# A helical minibinder for pyrroline-5-carboxylate reductase

Target, pyrroline-5-carboxylate reductase from Nitrosomonadales: MGTTLWLEKEAQIDAVTAISGSGPAYVFLFIEALQEAAAELGFTPDQARTLSLETFLGAAKLASQSTEDAATLRARVTSKGGTTERAILVMENAGIRQIIGQAAQAASLRSRELGEELGKMGSRGTI

Starting binder, 94 residues: HMSDAELIEYIQAALRDYFRVYLRQARREGIDPDEVLSTKGYLLSAFNDGILSGRLSRRDQRFIMRALAAVDEDADEFDYDALRRMRRIARRLR

Predicted starting complex, target first:
């Protein structure tokens, strides 16, 4: 078991933070943006909130409970030439995957920086 | 006192140091490093949810903070009892 493997795993400590620590904020931002889109489509703030939250909750619950991965579930709700296909194409062409990847990388780097700052303070025995 | 965001950030940073030590102990014992990483994600997610929802009690917050602050890379033994208790707290928050 090589030193390189364990160095990679130590770096992944910050990767976990980027996903599980910062991830709720990414989700809240998505919900906020979907609510804004609903408002532009003519819904009241209460309607926009309800539609957006119920949509996210249902999809996340299905993905969590399914043995199929998210790519498969997405394909199952996307008909050729349909409204969903059109919307997903817009998101893919805008680079949504790159944006999320870069955000997670930034959060991971910040986690490492903060951990190094706390280590330098020498406060490990403070109660 | 600390805002929710300040508490989340403090615990997140303290968990980073805690899991660096746990990962190194896992290496010495031959424990799967992916299990260590998975545990970190589980605890971090549950604690953040508990803070935001108000379901993480002050008693449990104090225990978590003390357990994380007590971690010692130079100790002969890793405190698996503290880890088990943090996992139990996380399980109740789900």
């Amino acid at each position: 078991m090589g030193t390189t493997l364990w160095l990679e795993k130590e770096a992944q400590i910050d990767a976990v933070t980027a996903i599980s620590g910062s991830g709720p904020a990414y989700v809240f931002l998505f919900i906020e943006a979907l609510q804004e889109a609903a408002a532009e489509l003519g819904f009241t703030p209460d309607q926009a909130r309800t539609l957006s939250l119920e949509t996210f909750l249902g999809a996340a619950k299905l993905a969590s409970q399914s043995t199929e991965d998210a790519a498969t579930l997405r394909a199952r709700v996307t008909s050729k030439g349909g409204t969903t296909e059109r919307a997903i194409l817009v998101m893919e062409n805008a680079g949504i995957r790159q944006i999320i990847g870069q955000a997670a990388q930034a959060a991971s780097l910040r986690s490492r920086e903060l951990g190094e700052e706390l280590g330098k303070m020498g406060s490990r025995g403070t109660i | 006192h600390m805002s929710d965001a300040e508490l989340i950030e403090y615990i997140q940073a303290a968990l980073r140091d805690y899991f660096r030590v746990y990962l190194r102990q896992a290496r010495r014992e031959g424990i799967d490093p992916d299990e260590v990483l998975s545990t970190k994600g589980y605890l971090l997610s549950a604690f953040n949810d508990g803070i935001l929802s108000g379901r993480l009690s002050r008693r449990d917050q104090r225990f978590i903070m003390r357990a994380l602050a007590a971690v010692d890379e130079d100790a002969d033994e890793f405190d698996y009892d503290a880890l088990r208790r943090m996992r139990r707290i996380a399980r109740r928050l789900r």

The site was helical. Binder helix 1 ran past target Trp6, Glu10, Ile13 and Asp14 and reached target Leu118, while binder helix 2 followed the target from Lys9 through Val16 and Thr17 to Phe28.

All structures and binding outcomes here were computed, not measured. Each mutant carried substitutions in the binder and was compared with its parent, the best design up to that point.

## Around target Trp6 and Ile13

Phe19Tyr/Arg27Thr was predicted to bind far more weakly than the parent. Binder Phe19 had only grazed target Ile13, whereas Arg27 had lain against target Trp6. The mutant could not be placed reliably, but threonine may have been too short to cover the indole ring.

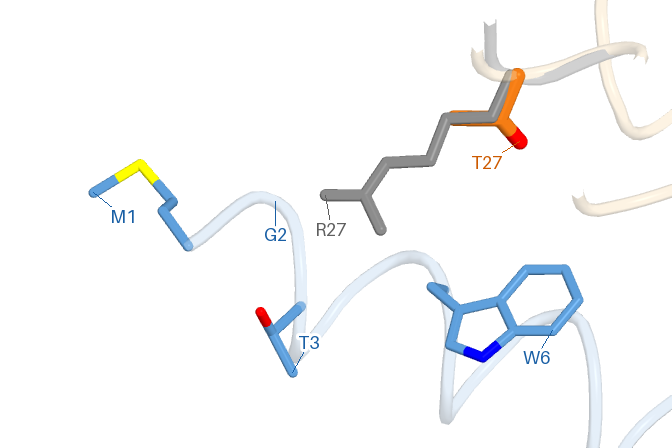
Arg27Thr near target Thr3 and Trp6, with the old side chain gray, the new one orange and target residues blue. Each close-up shows one of several predicted models, with close polar atoms joined by dashes; the discussion ignores those that don't recur across predictions.

With Ala13Ile/Leu23Tyr in the sequence, predicted affinity was lower. Binder Ala13 had touched target Leu118, and Leu23 had sat among target Trp6, Lys9, Glu10 and Ile13. Both replacements added bulk, although without a dependable model crowding remained a conjecture.

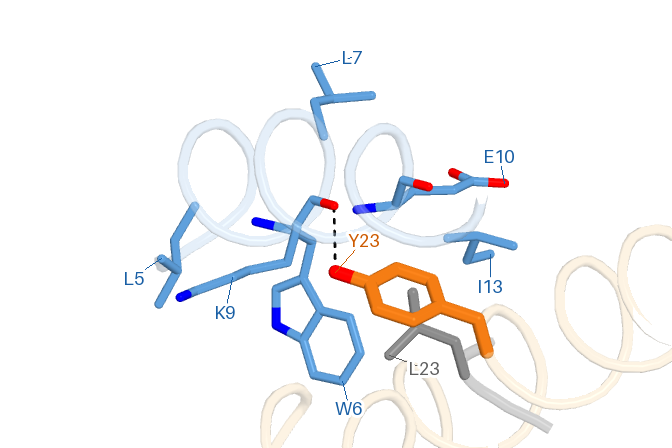
Leu23Tyr among target Trp6, Lys9, Glu10 and Ile13.

The Arg27Glu/Lys40Glu mutant was modelled as an impaired binder, and its position was uncertain. Binder Lys40 had hydrogen-bonded to target Thr17 and the Ile13 backbone. Glutamate cannot normally donate such bonds, and two charge reversals may have been unwelcome near target Glu10 and Asp14.

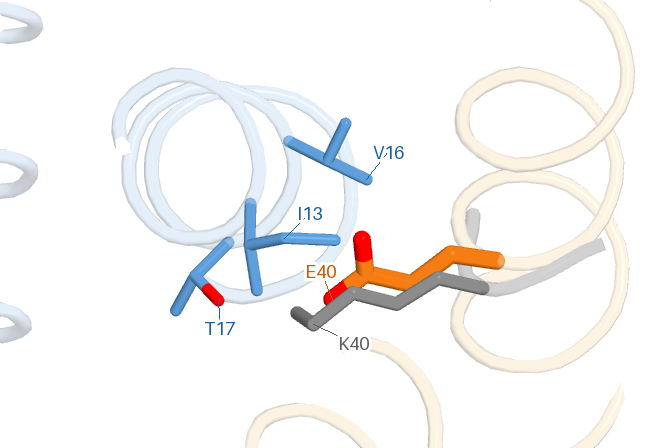
Lys40Glu beside target Ile13, Val16 and Thr17.

For predicted binding, Arg20Leu/Lys40Gln was beneficial. In helix 1, binder Leu20 rested on target Glu10, where arginine had touched Ile13. In helix 2, Gln40 kept the backbone bond to target Ile13 and the packing on Ile13 and Val16, though not the Thr17 bond. Neutral side chains plausibly cost less to bury here, but neither substitution was tested alone. This mutant became the parent.

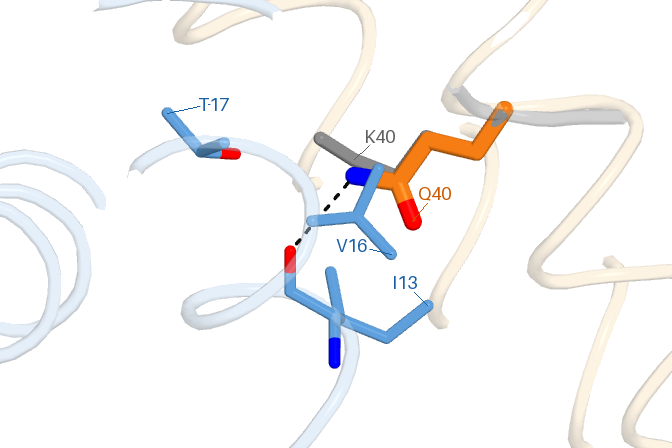
Lys40Gln beside target Ile13, Val16 and Thr17.

## Along both binder helices

Against the new parent, Ala26Leu gave weaker predicted binding. Leucine, like alanine, only brushed target Trp6. Binder helix 2 gained some packing, but its Asp34 lost a salt bridge to target Lys9, suggesting that the extra bulk disturbed the fit.

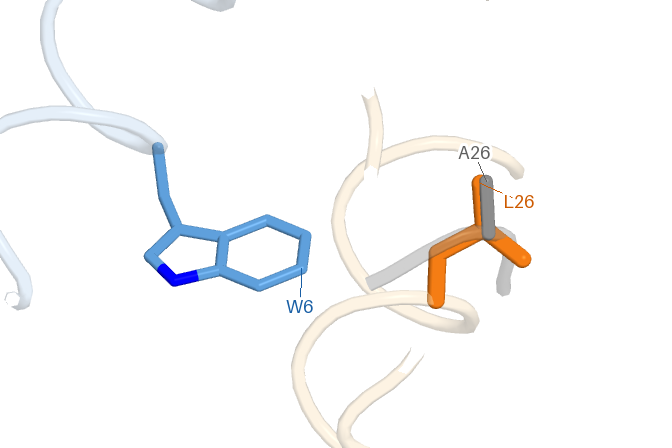
Ala26Leu next to target Trp6.

Once Arg24Lys/Leu52Lys was introduced, computed affinity fell sharply and no trustworthy complex emerged. Binder Arg24 had formed a salt bridge with target Glu10, and Leu52 had contacted target Phe28. Lysine kept the charge at position 24 without arginine's forked hydrogen-bonding group, and at 52 it added a charge to a nonpolar contact. Either could have been costly.

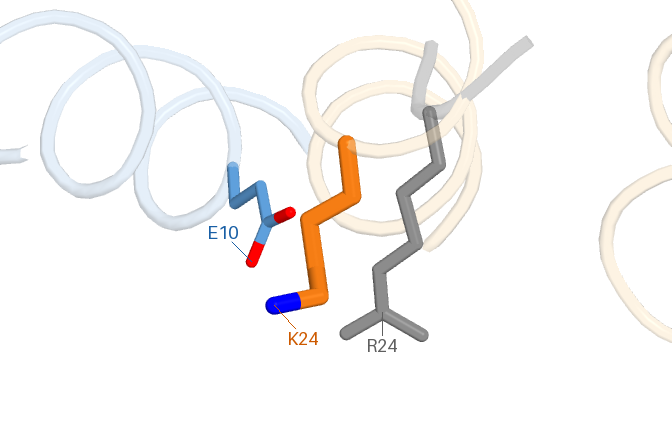
Arg24Lys near target Glu10, with the mutant superimposed on the parent's pose.

Leu23Glu/Asn48Asp was judged a severely impaired binder in the prediction, again without a reliable placement. Binder Asn48 had hydrogen-bonded to the backbone of target Gly21, probably as a donor, a role aspartate cannot fill. Glutamate at 23 would have brought a like charge close to target Glu10.

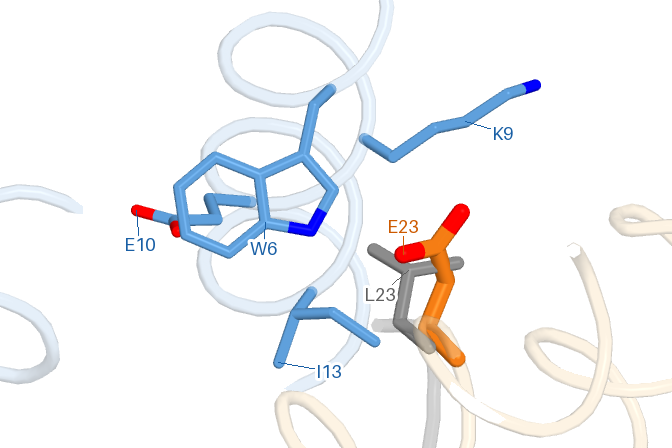
Leu23Glu among target Trp6, Lys9, Glu10 and Ile13.

Leu44Gln was essentially inconsequential for predicted binding. In helix 2, leucine had touched target Ser20 and Gly21. Glutamine kept Ser20 and hydrogen-bonded to target Thr17, which lost its contact with binder Gln12. The gains and losses apparently balanced, and the parent was retained.

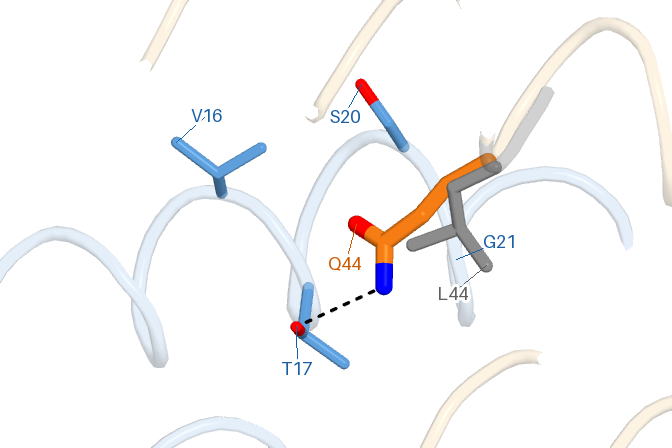
Leu44Gln near target Val16, Thr17, Ser20 and Gly21.

Gln12Asn/Gln61Glu bound more strongly than the parent in the model. The shorter binder Asn12 kept target Gly21 but left Thr17, while Leu44 gained target Val16. Position 61, in helix 3, made no lasting contact in either form. The contacts did not clearly explain the gain, and both substitutions were carried forward.

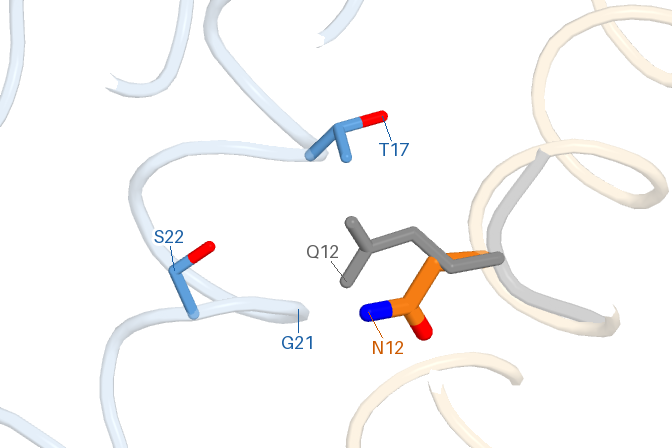
Gln12Asn near target Thr17, Gly21 and Ser22.

## Facing target Glu10 and Asp14

With Arg24Gln/Leu52Phe in place, expected affinity was much lower. Binder Gln24 offered target Glu10 a neutral hydrogen bond in place of a salt bridge, while Phe52 still met target Phe28. The lost charge pair was a plausible cause, though the larger ring may have contributed.

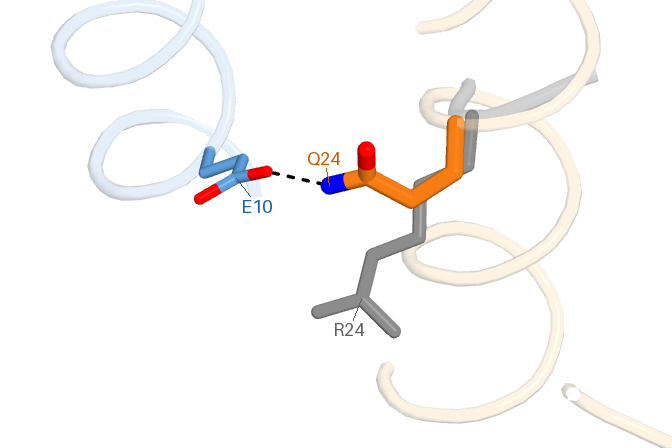
Arg24Gln facing target Glu10.

The prediction for Leu23Phe/Ala26Leu was a greatly impaired binder. Binder Phe23 kept target Trp6, Lys9 and Glu10 but lost Ile13, and Leu26 found no steady partner. Ala26Leu had already been unfavorable in an earlier parent, so the flat ring's poorer fit may have been only part of the cost.

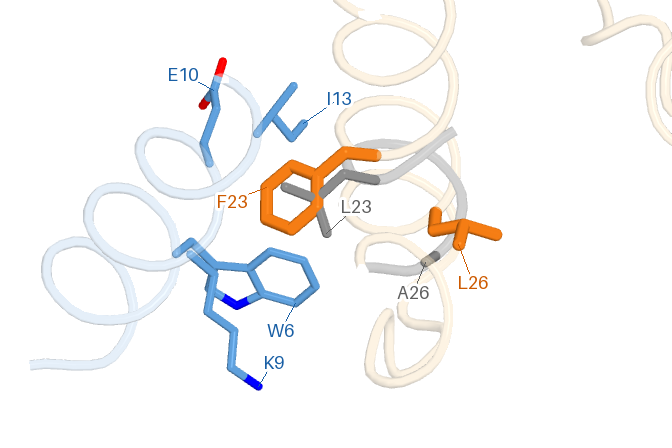
Leu23Phe/Ala26Leu near target Trp6, Lys9, Glu10 and Ile13.

Arg16Asn/Leu20His was harmful to modelled binding. Binder Asn16 hydrogen-bonded to target Asp14, Thr17, Ser111 and the Ile13 backbone, and His20 to Glu10 and Asp14. However, Arg16's salt bridge to target Asp14 and its packing on Gly115 were gone. New hydrogen bonds must replace bonds to water, and these apparently did not repay the loss.

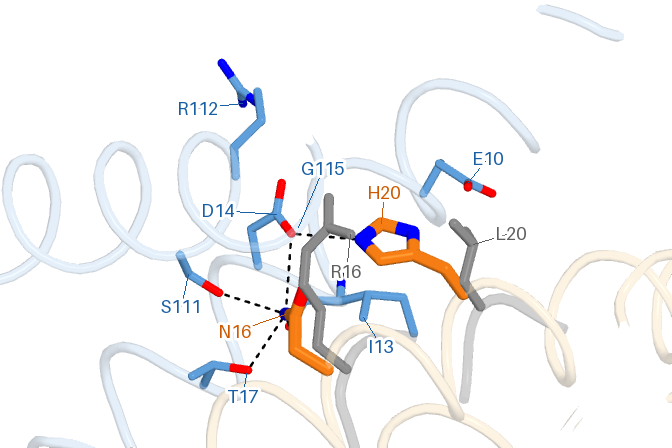
Arg16Asn/Leu20His near target Glu10, Ile13, Asp14, Thr17 and Ser111.

Relative to the parent, Arg24Asn/Arg27Val was predicted to be weaker. Both new side chains touched target Trp6, but binder Pro33 no longer did, and the salt bridge to target Glu10 disappeared. Packing on the indole seemed an insufficient replacement for that charge pair.

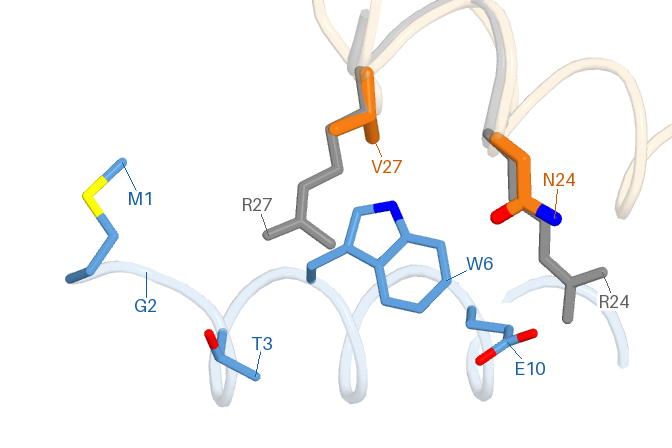
Arg24Asn/Arg27Val near target Thr3, Trp6 and Glu10.

## From target Gly115 across to Trp6

Once Asp17Asn was made, predicted affinity was higher. Aspartate in helix 1 had hardly reached target Gly115 and Leu118, whereas asparagine packed on Gly115 and hydrogen-bonded to its backbone. Binder Tyr10, Ala13 and Arg16 also gained target Leu118, Leu114 and Arg112, respectively. Exchanging a charge for a similarly sized hydrogen-bond donor probably let the helices settle together. This mutant became the parent.

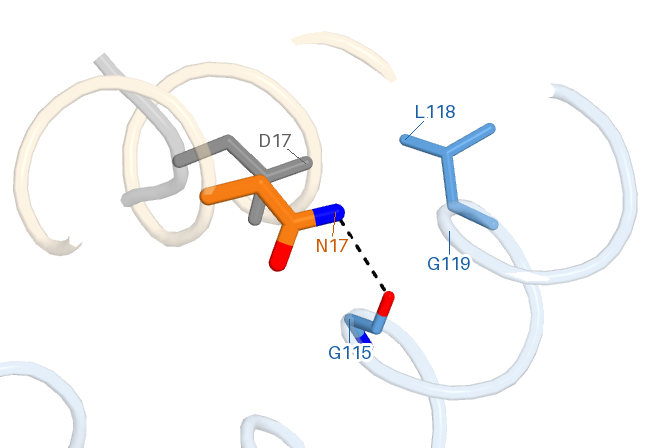
Asp17Asn beside target Gly115, Leu118 and Gly119.

Ala13Phe/Asn17His was computed to be a far poorer binder. Binder Phe13 spread over target Leu114, Gly115 and Leu118, but His17 made no stable contact, and Glu9, Tyr10 and Arg16 lost their packing on target Leu114, Leu118 and Arg112. The larger side chains may have wedged the helices apart.

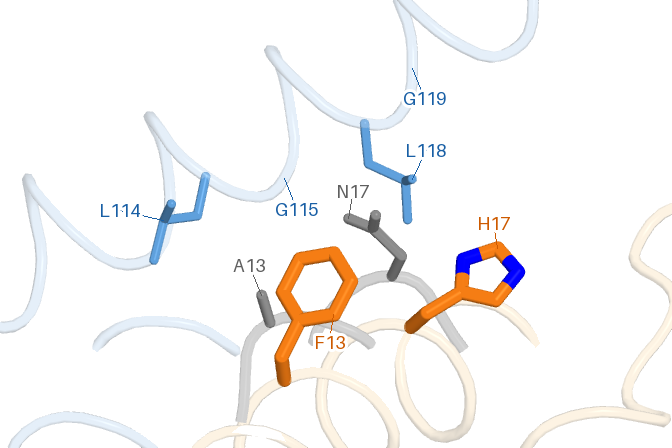
Ala13Phe/Asn17His near target Leu114, Gly115, Leu118 and Gly119.

For predicted binding, Leu23Tyr/Arg24Gly was very harmful. Binder Tyr23 kept leucine's partners and added hydrogen bonds to the backbone of target Trp6 and Glu10. Gly24, however, gave up the Glu10 salt bridge, and glycine also tends to destabilize helices.

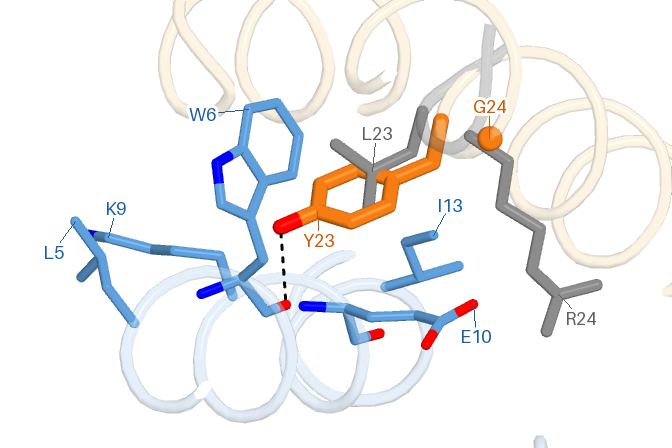
Leu23Tyr/Arg24Gly near target Trp6, Lys9, Glu10 and Ile13.

Glu9Asp/Arg27Leu came out weaker than the parent in the model. The shorter binder Asp9 no longer reached target Leu114. Leu27 still touched target Trp6 but lacked arginine's hydrogen bond to Thr3, and binder Leu23 and Pro33 slipped off Trp6. Shortening appeared to loosen both ends of the interface.

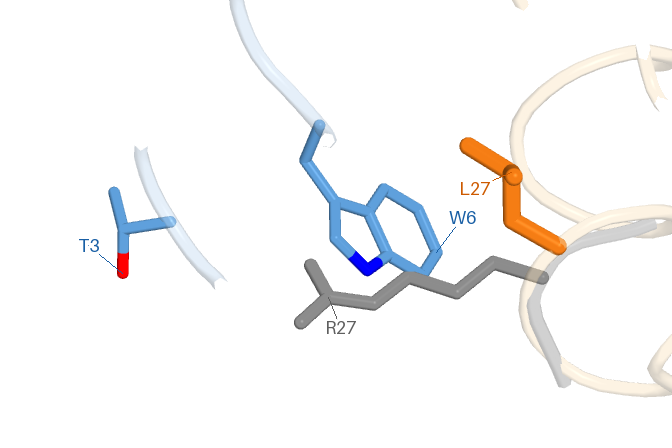
Arg27Leu beside target Thr3 and Trp6.

With Leu23Tyr/Arg27Trp, computed affinity was far lower. Binder Tyr23 hydrogen-bonded to the backbone of target Trp6 but lost Ile13. Trp27 covered target Gly2, Thr3 and Trp6 without the Thr3 hydrogen bond, and binder Arg24 stopped packing on target Glu10. Two large rings may have overfilled this patch.

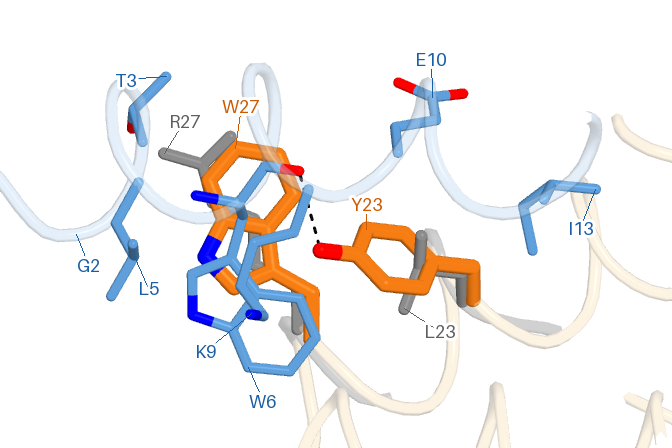
Leu23Tyr/Arg27Trp near target Thr3, Trp6, Lys9, Glu10 and Ile13.

## What the target asked of a binder

The best design was Gln12Asn/Asp17Asn/Arg20Leu/Lys40Gln/Gln61Glu, predicted to bind far better than the starting sequence, with a confidently modelled interface.

Its sequence: HMSDAELIEYINAALRNYFLVYLRQARREGIDPDEVLSTQGYLLSAFNDGILSGRLSRRDERFIMRALAAVDEDADEFDYDALRRMRRIARRLR

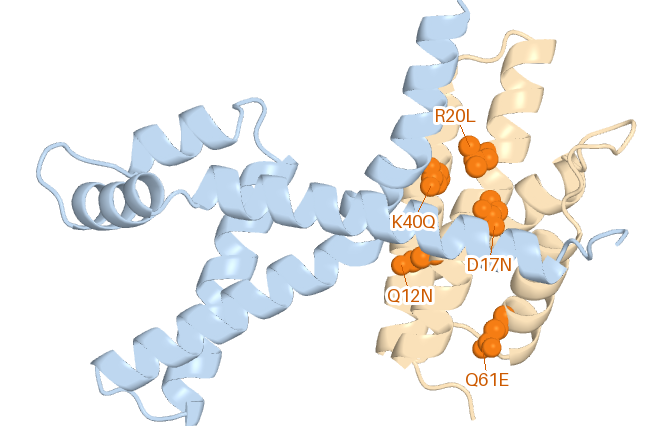
The final complex, with the target pale blue, the binder pale orange and side chains that differ from the start as orange spheres.

The predictions favored a nonpolar center, with binder Leu20, Leu23 and Leu37 around target Ile13, flanked by salt bridges from binder Arg16, Arg24 and Asp34 to target Asp14, Glu10 and Lys9. Binder Arg27 covered target Trp6 and bonded to Thr3, while Leu52 met target Phe28. Neutral amides suited the target backbone, with binder Asn17 at Gly115 and Gln40 at Ile13. Binder position 44 accepted either leucine or glutamine.

The predictions disfavored extra bulk at binder positions 13, 23 and 26, acids at 23, 40 and 48, and replacement of the arginines at 16, 24 and 27. Most of this evidence came from paired substitutions; only the benefit of Asp17Asn, the cost of Ala26Leu and the tolerance of Leu44Gln were isolated. Overall, the models favored close-fitting side chains and intact salt bridges over larger rings or additional hydrogen bonds gained at their expense.